# Side-chain substitutions in a minibinder against a PepSY domain-containing protein

The target was a PepSY domain-containing protein.

Target sequence: MSRISTNELKEALKKATHSAREEARKNGVPAVYEENGEMVKEYPDGKKTKVVFTAEGRKEVAYHE

Starting binder sequence: SENKKLLETILKGIDKALGKIDMLFPPKMARQIKKKLRKFRKKVERVKKIDDPDEVVAVVMELYNFRTPYAQIFYDENGDMLIIPN

Co-folded model of the target and the binder:
């Protein structure tokens, strides 16, 4: 409906990402996102790694907030 | 318009994702994901130009459920991406 405000659309996007994180956690699937300029992989137990590329290929290293 | 600004934010998020997919997926998978993202990006650009409220709702809802063969890709209200591998 054309009555949906921009703020309601923004809230829908926020809810979608929140729900996606929750669903991934429940299904045992990590989520990947950008935080502080880093590509972060968040595991279901809440542990985070940063994804980096090295001469040896893609690696996951310790991530500290 | 506020809708145009939101769609501009989404376009920036798509462009950021296009720059990062190679970090997360092998070349064959990355190509297929980027192909779908580029197709969707064209749709968002068209909807932004036309600025029809019903079409804006439709593309935002498509983003809510955006799936590729190898991952779901979401963008929040700030254009920050979230990738859930399949």

Every structure here was computed, and every binding outcome was inferred from those predictions rather than measured.

## Round 1: D54H + I83Y

Binder D54, in helix 3, hydrogen-bonded to the backbone of target S2, while binder I83, in strand 2, paired backbone to backbone with target V32. The variant was predicted to bind far worse, leaving the starting design as the incumbent. It could not be placed reliably on the target, so its contacts offered no explanation.

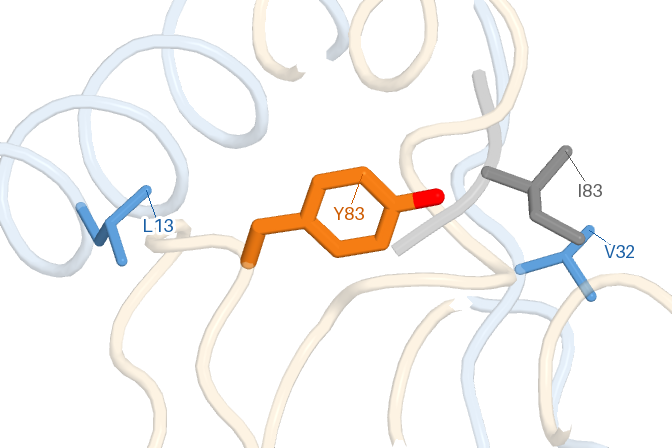
I83Y laid onto the earlier design's pose near target L13 and V32, with the old side chain gray, the new one orange and target residues blue. Here and below, any dashes link polar atoms that lie close in one sampled model; the text goes by what most predictions agree on, which may be fewer bonds.

## Round 2: N3D + D80R

In helix 1, binder N3 hydrogen-bonded to target T6; binder D80, in strand 2, had no steady partner. Together the substitutions were predicted to stabilize the complex greatly, and both were carried forward. D3 kept the bond, R80 made no lasting contact, and binder F74 lost target A16. The contacts did not explain the gain, though longer-range electrostatics may have contributed.

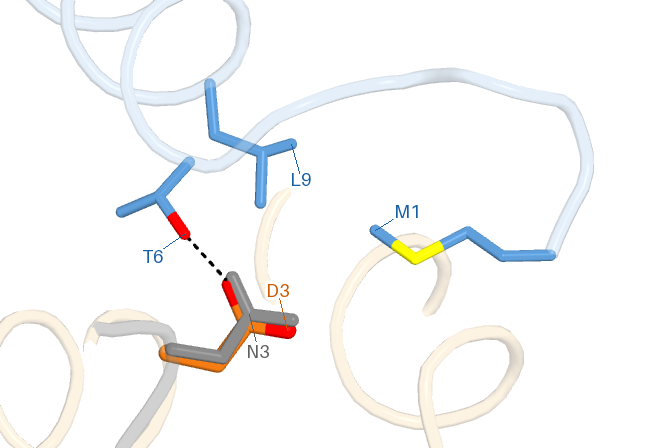
N3D with target M1, T6 and L9.

## Round 3: Y64I + Y75I

Binder Y64, in helix 3, rested on target A12 and A16, while Y75, in the binder's strand 1, grazed target L13 and T17. This variant was predicted to bind better and became the incumbent.

I64 added target L13, whereas I75 stayed peripheral. Binder I10 gained target L13, binder F74 gained target T17, and binder I84 traded target A31 for A20. Smaller aliphatic side chains may have let the target helix settle closer, but neither substitution could be credited alone.

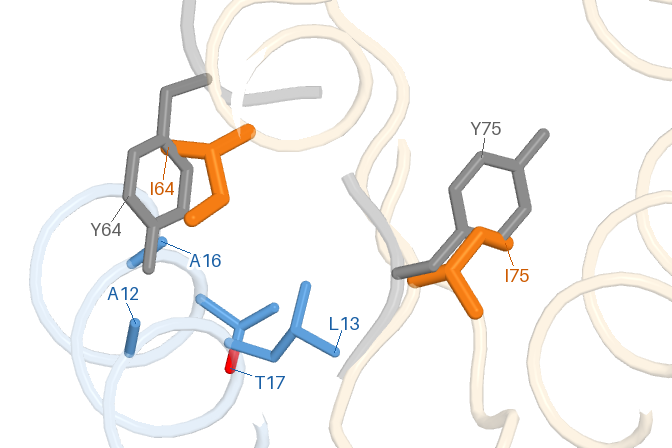
Y64I + Y75I with target A12, L13, A16 and T17.

## Round 4: M61E + F74I

Binder M61, in helix 3, brushed target L9 and A12, and binder F74, in strand 1, lay against target T17 and A20. Predicted binding hardly changed, and the incumbent stayed. E61 had no steady contact, while I74 kept both partners, suggesting that this patch did not require an aromatic ring.

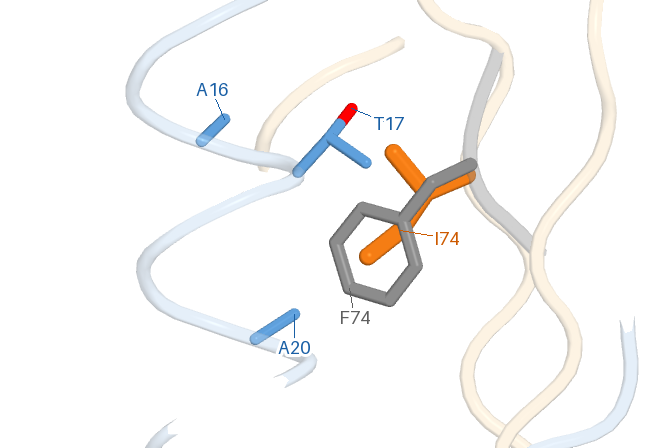
F74I with target A16, T17 and A20.

## Round 5: F25H + V60I

The binder's loop residue F25 lightly touched target R58, and its helix 3 residue V60 met target L9 and L13. The variant was predicted to bind about as well as the incumbent and was not kept. H25 made no steady contact and I60 retained both leucines; binder L6 gained target L13 while binder M81 lost target M39. Position 60 apparently had room for an extra methylene.

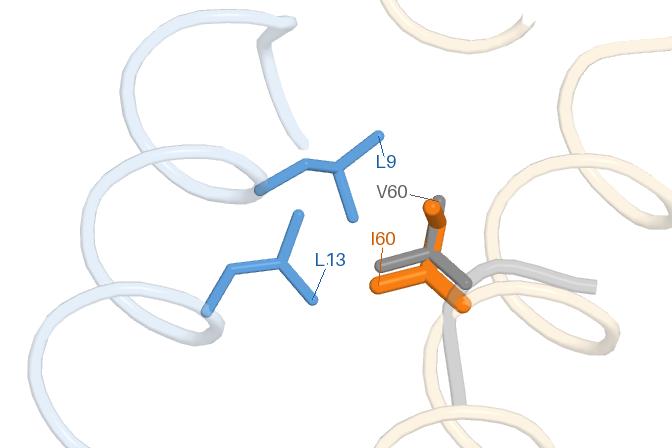
V60I with target L9 and L13.

## Round 6: L6T + L82W

Binder L6, in helix 1, sat against target T6, L9 and K10, while binder L82, in strand 2, nestled among target T17, R21 and Y33. Replacing both was predicted to destabilize the complex severely. The new threonine only skimmed target T6 and K10, W82 lost T17, and binder I10 lost target L13. Threonine was probably too small and polar, and tryptophan may have been too bulky.

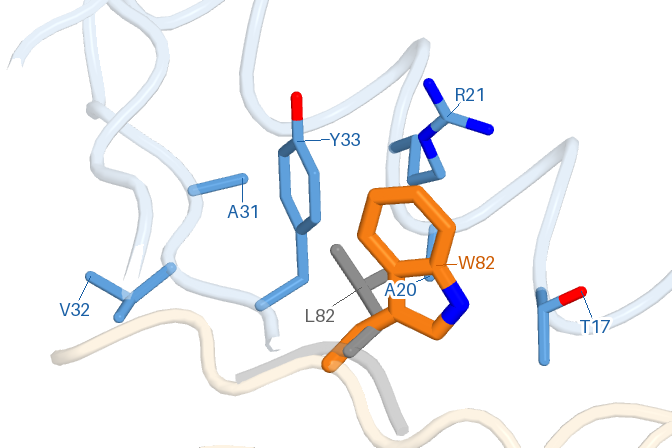
L82W with target T17, A20, R21 and Y33.

## Round 7: V57W + L82D

Binder V57, in helix 3, touched target I4, and binder L82 bridged the target's helix and strand. The variant was predicted to bind far worse. W57 additionally reached target L9, while D82 formed a salt bridge with target R21 but gave up T17 and Y33. The ion pair probably could not repay the lost nonpolar packing, although the tryptophan may also have carried a cost.

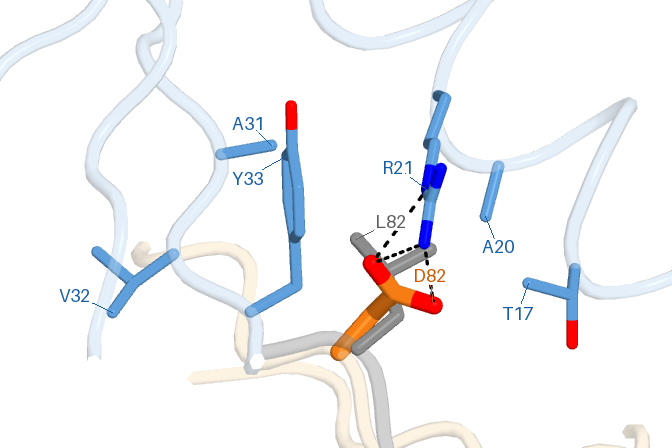
L82D with target T17, A20, R21 and Y33.

## Round 8: L6F + L82A

Binder L6 lay along target T6, L9 and K10, and binder L82 filled the site beside target R21 and Y33. Predicted binding was worse than the incumbent's. F6 extended to target L13, but binder V60 lost that residue and A82 made only glancing contacts. Alanine likely left the leucine's site underfilled.

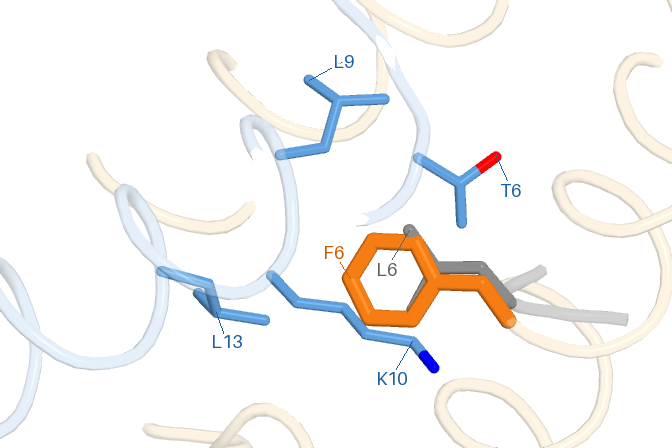
L6F with target T6, L9, K10 and L13.

## Round 9: D3L + D76G

Binder D3 hydrogen-bonded to target T6, and binder D76, in strand 1, leaned on target T17. The pair left predicted stability essentially unchanged and was not adopted. L3 packed against T6, while G76 scarcely reached the target and binder F74 lost T17. The hydrogen bond at position 3 seemed dispensable, at least when packing replaced it.

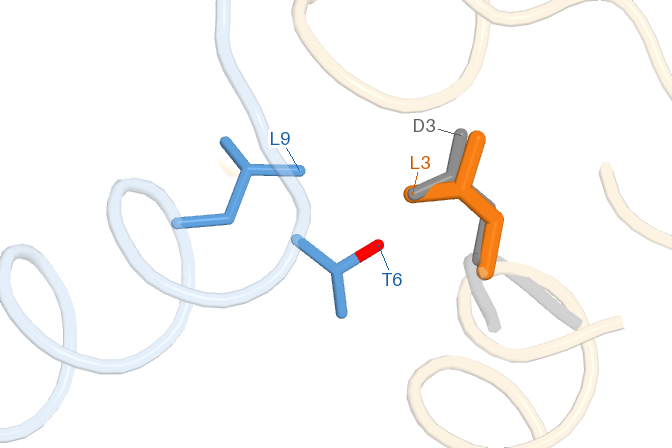
D3L with target T6 and L9.

## Round 10: D3T + L82E

The incumbent's D3 bonded to target T6, and its L82 contacted target T17, R21 and Y33. These substitutions were predicted to destabilize the complex greatly. T3 only grazed T6; E82 kept R21 and Y33 and added a salt bridge to R21, but lost T17. As with aspartate, stripping water from a carboxylate may have cost more than the ion pair returned.

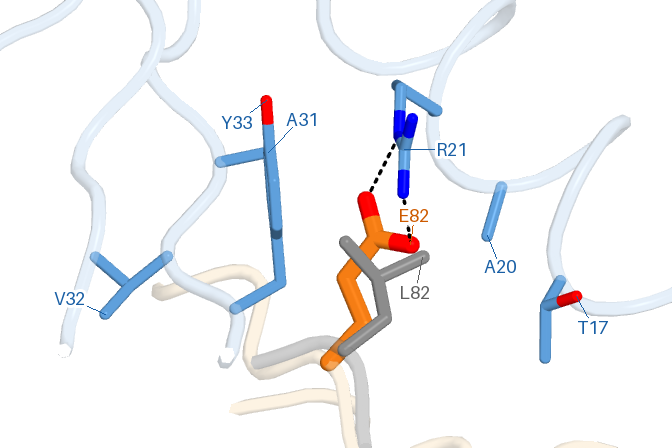
L82E with target T17, A20, R21 and Y33.

## Round 11: I83G + I84S

In the binder's strand 2, I83 paired with the backbone of target V32, and I84 covered target A20 and A24. The variant was predicted to bind much worse. G83 preserved the backbone bond, but S84 left both alanines for target A31, and binder L82 lost target T17. New contacts from binder R80 and M81 to target E34 did not compensate. Losing two β-branched, nonpolar residues probably loosened both the strand and its packing.

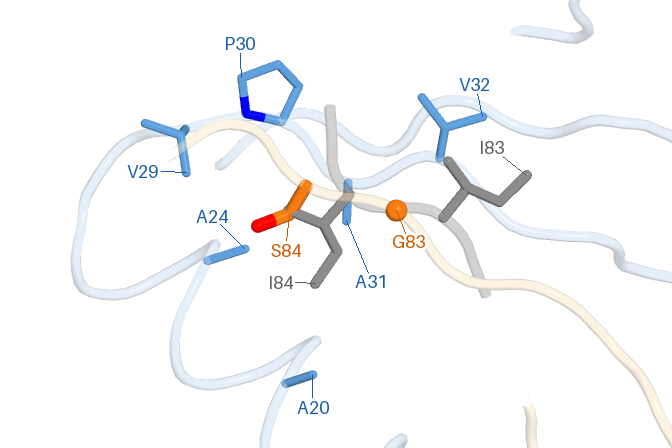
I83G + I84S with target A20, A24, A31 and V32.

## Round 12: K20W + M81P

Binder K20, in helix 1, and M81, in strand 2, both touched target M39. The pair was predicted to stabilize the complex greatly and entered the incumbent.

W20 spread across target V32, Y33, E34 and M39. P81 packed against E34 and formed a backbone hydrogen bond with it; binder R80 also reached E34, while binder L24 lost M39. The broad indole plausibly covered the target strand, and proline's ring may have held its own carbonyl ready for pairing. Their separate contributions were not resolved.

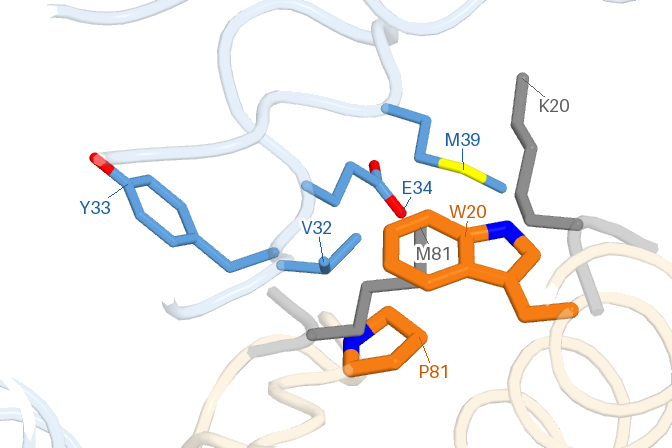
K20W + M81P with target V32, Y33, E34 and M39.

## Round 13: L24Q + P81K

Binder L24, in helix 1, rested on target V32, and binder P81 paired with target E34. Far worse binding was predicted for the variant. Q24 still touched V32, while K81 exchanged proline's packing and backbone bond for a salt bridge to E34. A flexible ion pair seemed a poor replacement for strand pairing, and a polar amide beside valine may have added to the loss.

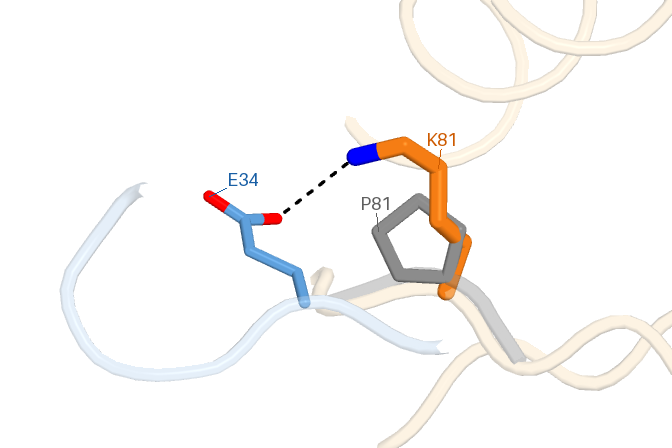
P81K with target E34.

## Round 14: W20I + P81I

Binder W20 spanned target V32, Y33, E34 and M39, beside the bond from binder P81 to E34. The isoleucines were predicted to destabilize the complex severely. I20 reached only M39, I81 made faint contacts without the backbone bond, and binder R80 lost E34. Hydrophobicity alone was apparently insufficient without the appropriate size and shape.

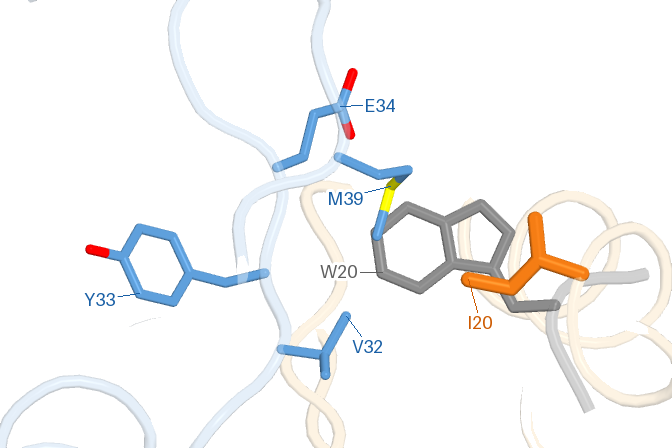
W20I with target V32, Y33, E34 and M39.

## Round 15: K16M + I83V

From helix 1, binder K16 formed a salt bridge with target E34, while binder I83 paired with target V32. The variant was predicted to bind worse. V83 kept the backbone bond, but M16 merely brushed E34, and binder P53 lost target R3. Removing the lysine's charge was a plausible cause, even though binder R80 took up a salt bridge to E34.

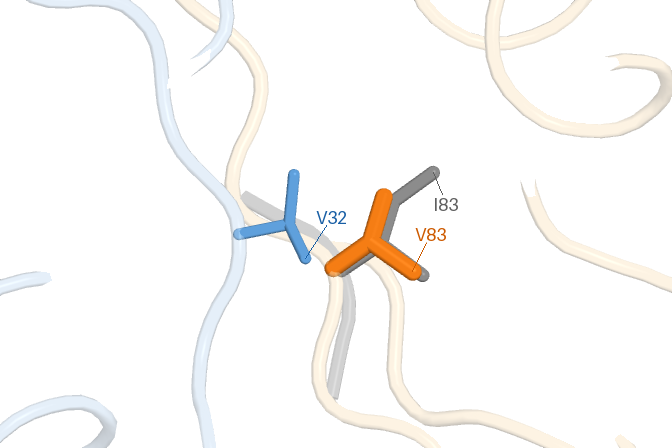
I83V with target V32.

## Round 16: W20F + P81R

The incumbent's W20 covered target V32 through E34 and M39, and its P81 held the E34 backbone. A large destabilization was predicted. F20 retained tryptophan's partners, and R81 formed a salt bridge with E34 but lacked the backbone bond. Binder K16 lost its own bridge, and binder R80 its packing on E34. Charge again seemed unable to replace proline's geometry, though the smaller ring at position 20 may also have mattered.

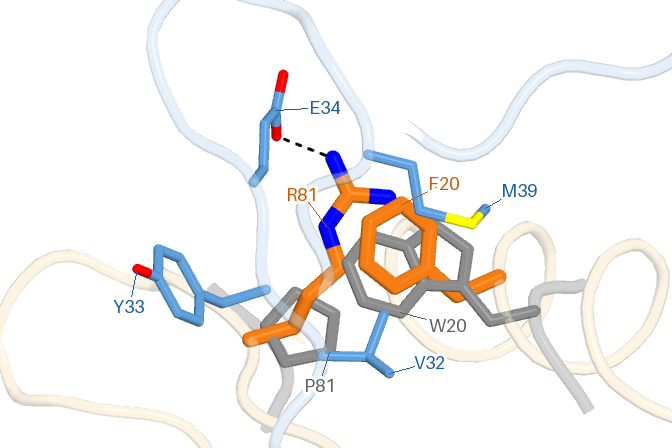
W20F + P81R with target V32, Y33, E34 and M39.

## Round 17: L63M + R80Y

Binder L63, in helix 3, pressed against target L13, and binder R80 lay on target E34. This variant was predicted to bind worse than the incumbent. M63 barely reached L13, and although Y80 still met E34, binder P81 lost its backbone bond. Either loss could have outweighed the packing gained elsewhere by binder L6, L24 and F74.

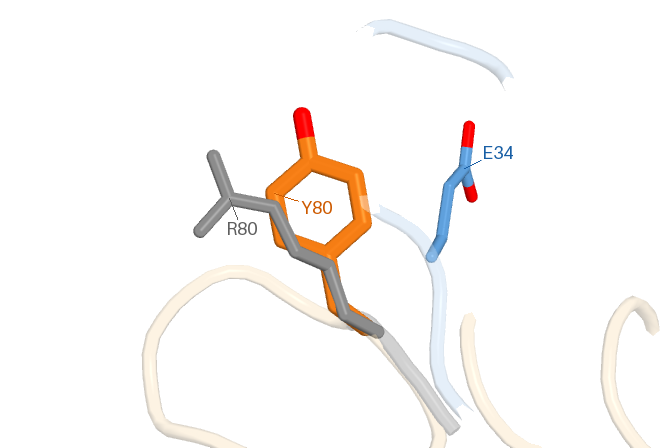
R80Y with target E34.

## Round 18: R80Y + I83K

Along the binder's strand 2, R80 contacted target E34 and I83 paired with target V32. The substitutions were predicted to destabilize the complex greatly. Y80 stayed on E34, and K83 kept the backbone bond while packing against V32, but the bond from binder P81 disappeared again. Lysine, less suited to a strand than isoleucine, may have compounded that loss by placing charge beside a nonpolar residue.

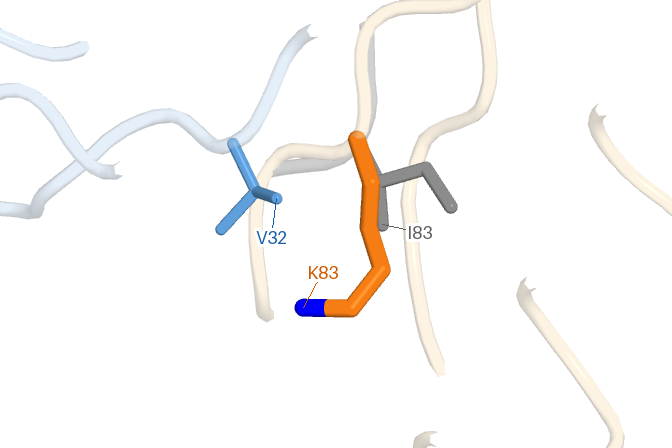
I83K with target V32.

## Round 19: D3I + R80I

Binder D3 hydrogen-bonded to target T6, and binder R80 rested against target E34. The variant was predicted to bind worse, so the incumbent stood. I3 only skimmed T6, and I80 kept its contact while binder P81 lost its backbone bond. Because that loss accompanied both tyrosine and isoleucine at position 80, arginine may have helped align the neighboring backbone.

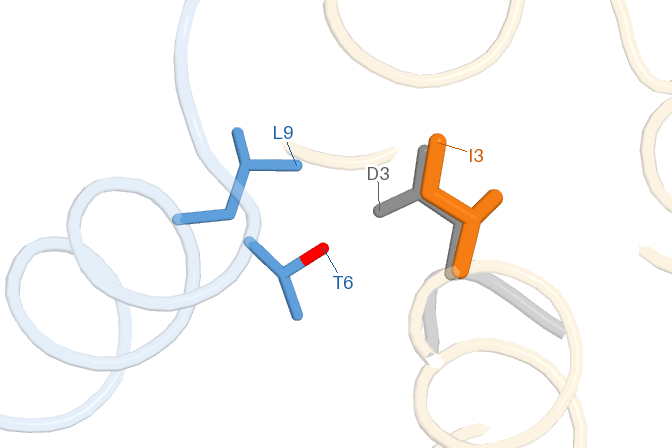
D3I with target T6 and L9.

## The final design

The best design was the incumbent from round 12, which carried N3D + K20W + Y64I + Y75I + D80R + M81P. It was predicted to bind far better than the start, with a confidently modelled interface.

Final binder sequence: SEDKKLLETILKGIDKALGWIDMLFPPKMARQIKKKLRKFRKKVERVKKIDDPDEVVAVVMELINFRTPYAQIFIDENGRPLIIPN

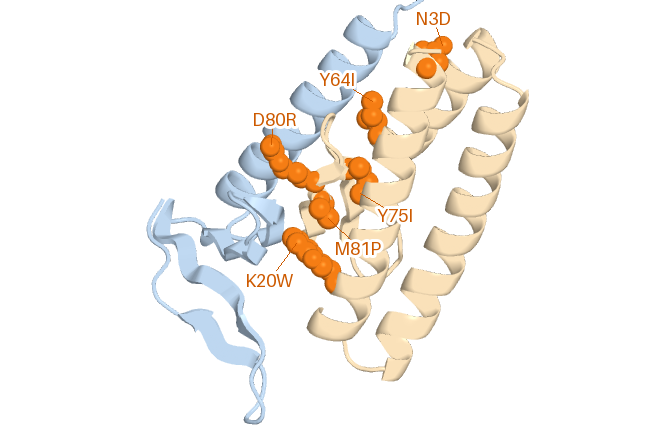
The final complex, with the target pale blue, the binder pale orange and side chains that differ from the start as orange spheres.

## What the target wants from a binder

Along the target's helical face, from L9 to A20, the predictions favored nonpolar side chains at binder positions 6, 10, 57, 60, 63, 64 and 74, mostly medium-sized aliphatic ones. Isoleucine was tolerated at 60 and 74, and the peripheral positions 25 and 61 accepted polar residues.

At the target's V32–E34 strand, they favored backbone pairing through binder P81 and I83, with tryptophan at 20 covering the strand and K16 and R80 beside target E34. Binder L82 fitted among target T17, R21 and Y33, and binder I84 supplied nonpolar bulk against target A20 and A24.

Since substitutions came in pairs, individual preferences remained inferences. The predictions disfavored variants with charged, tiny or bulky residues at 82, with glycine, serine or lysine in place of the strand's isoleucines, or without R80 or P81 once these were in place. Above all, they favored keeping fitted packing and backbone hydrogen bonds over trading either for a salt bridge.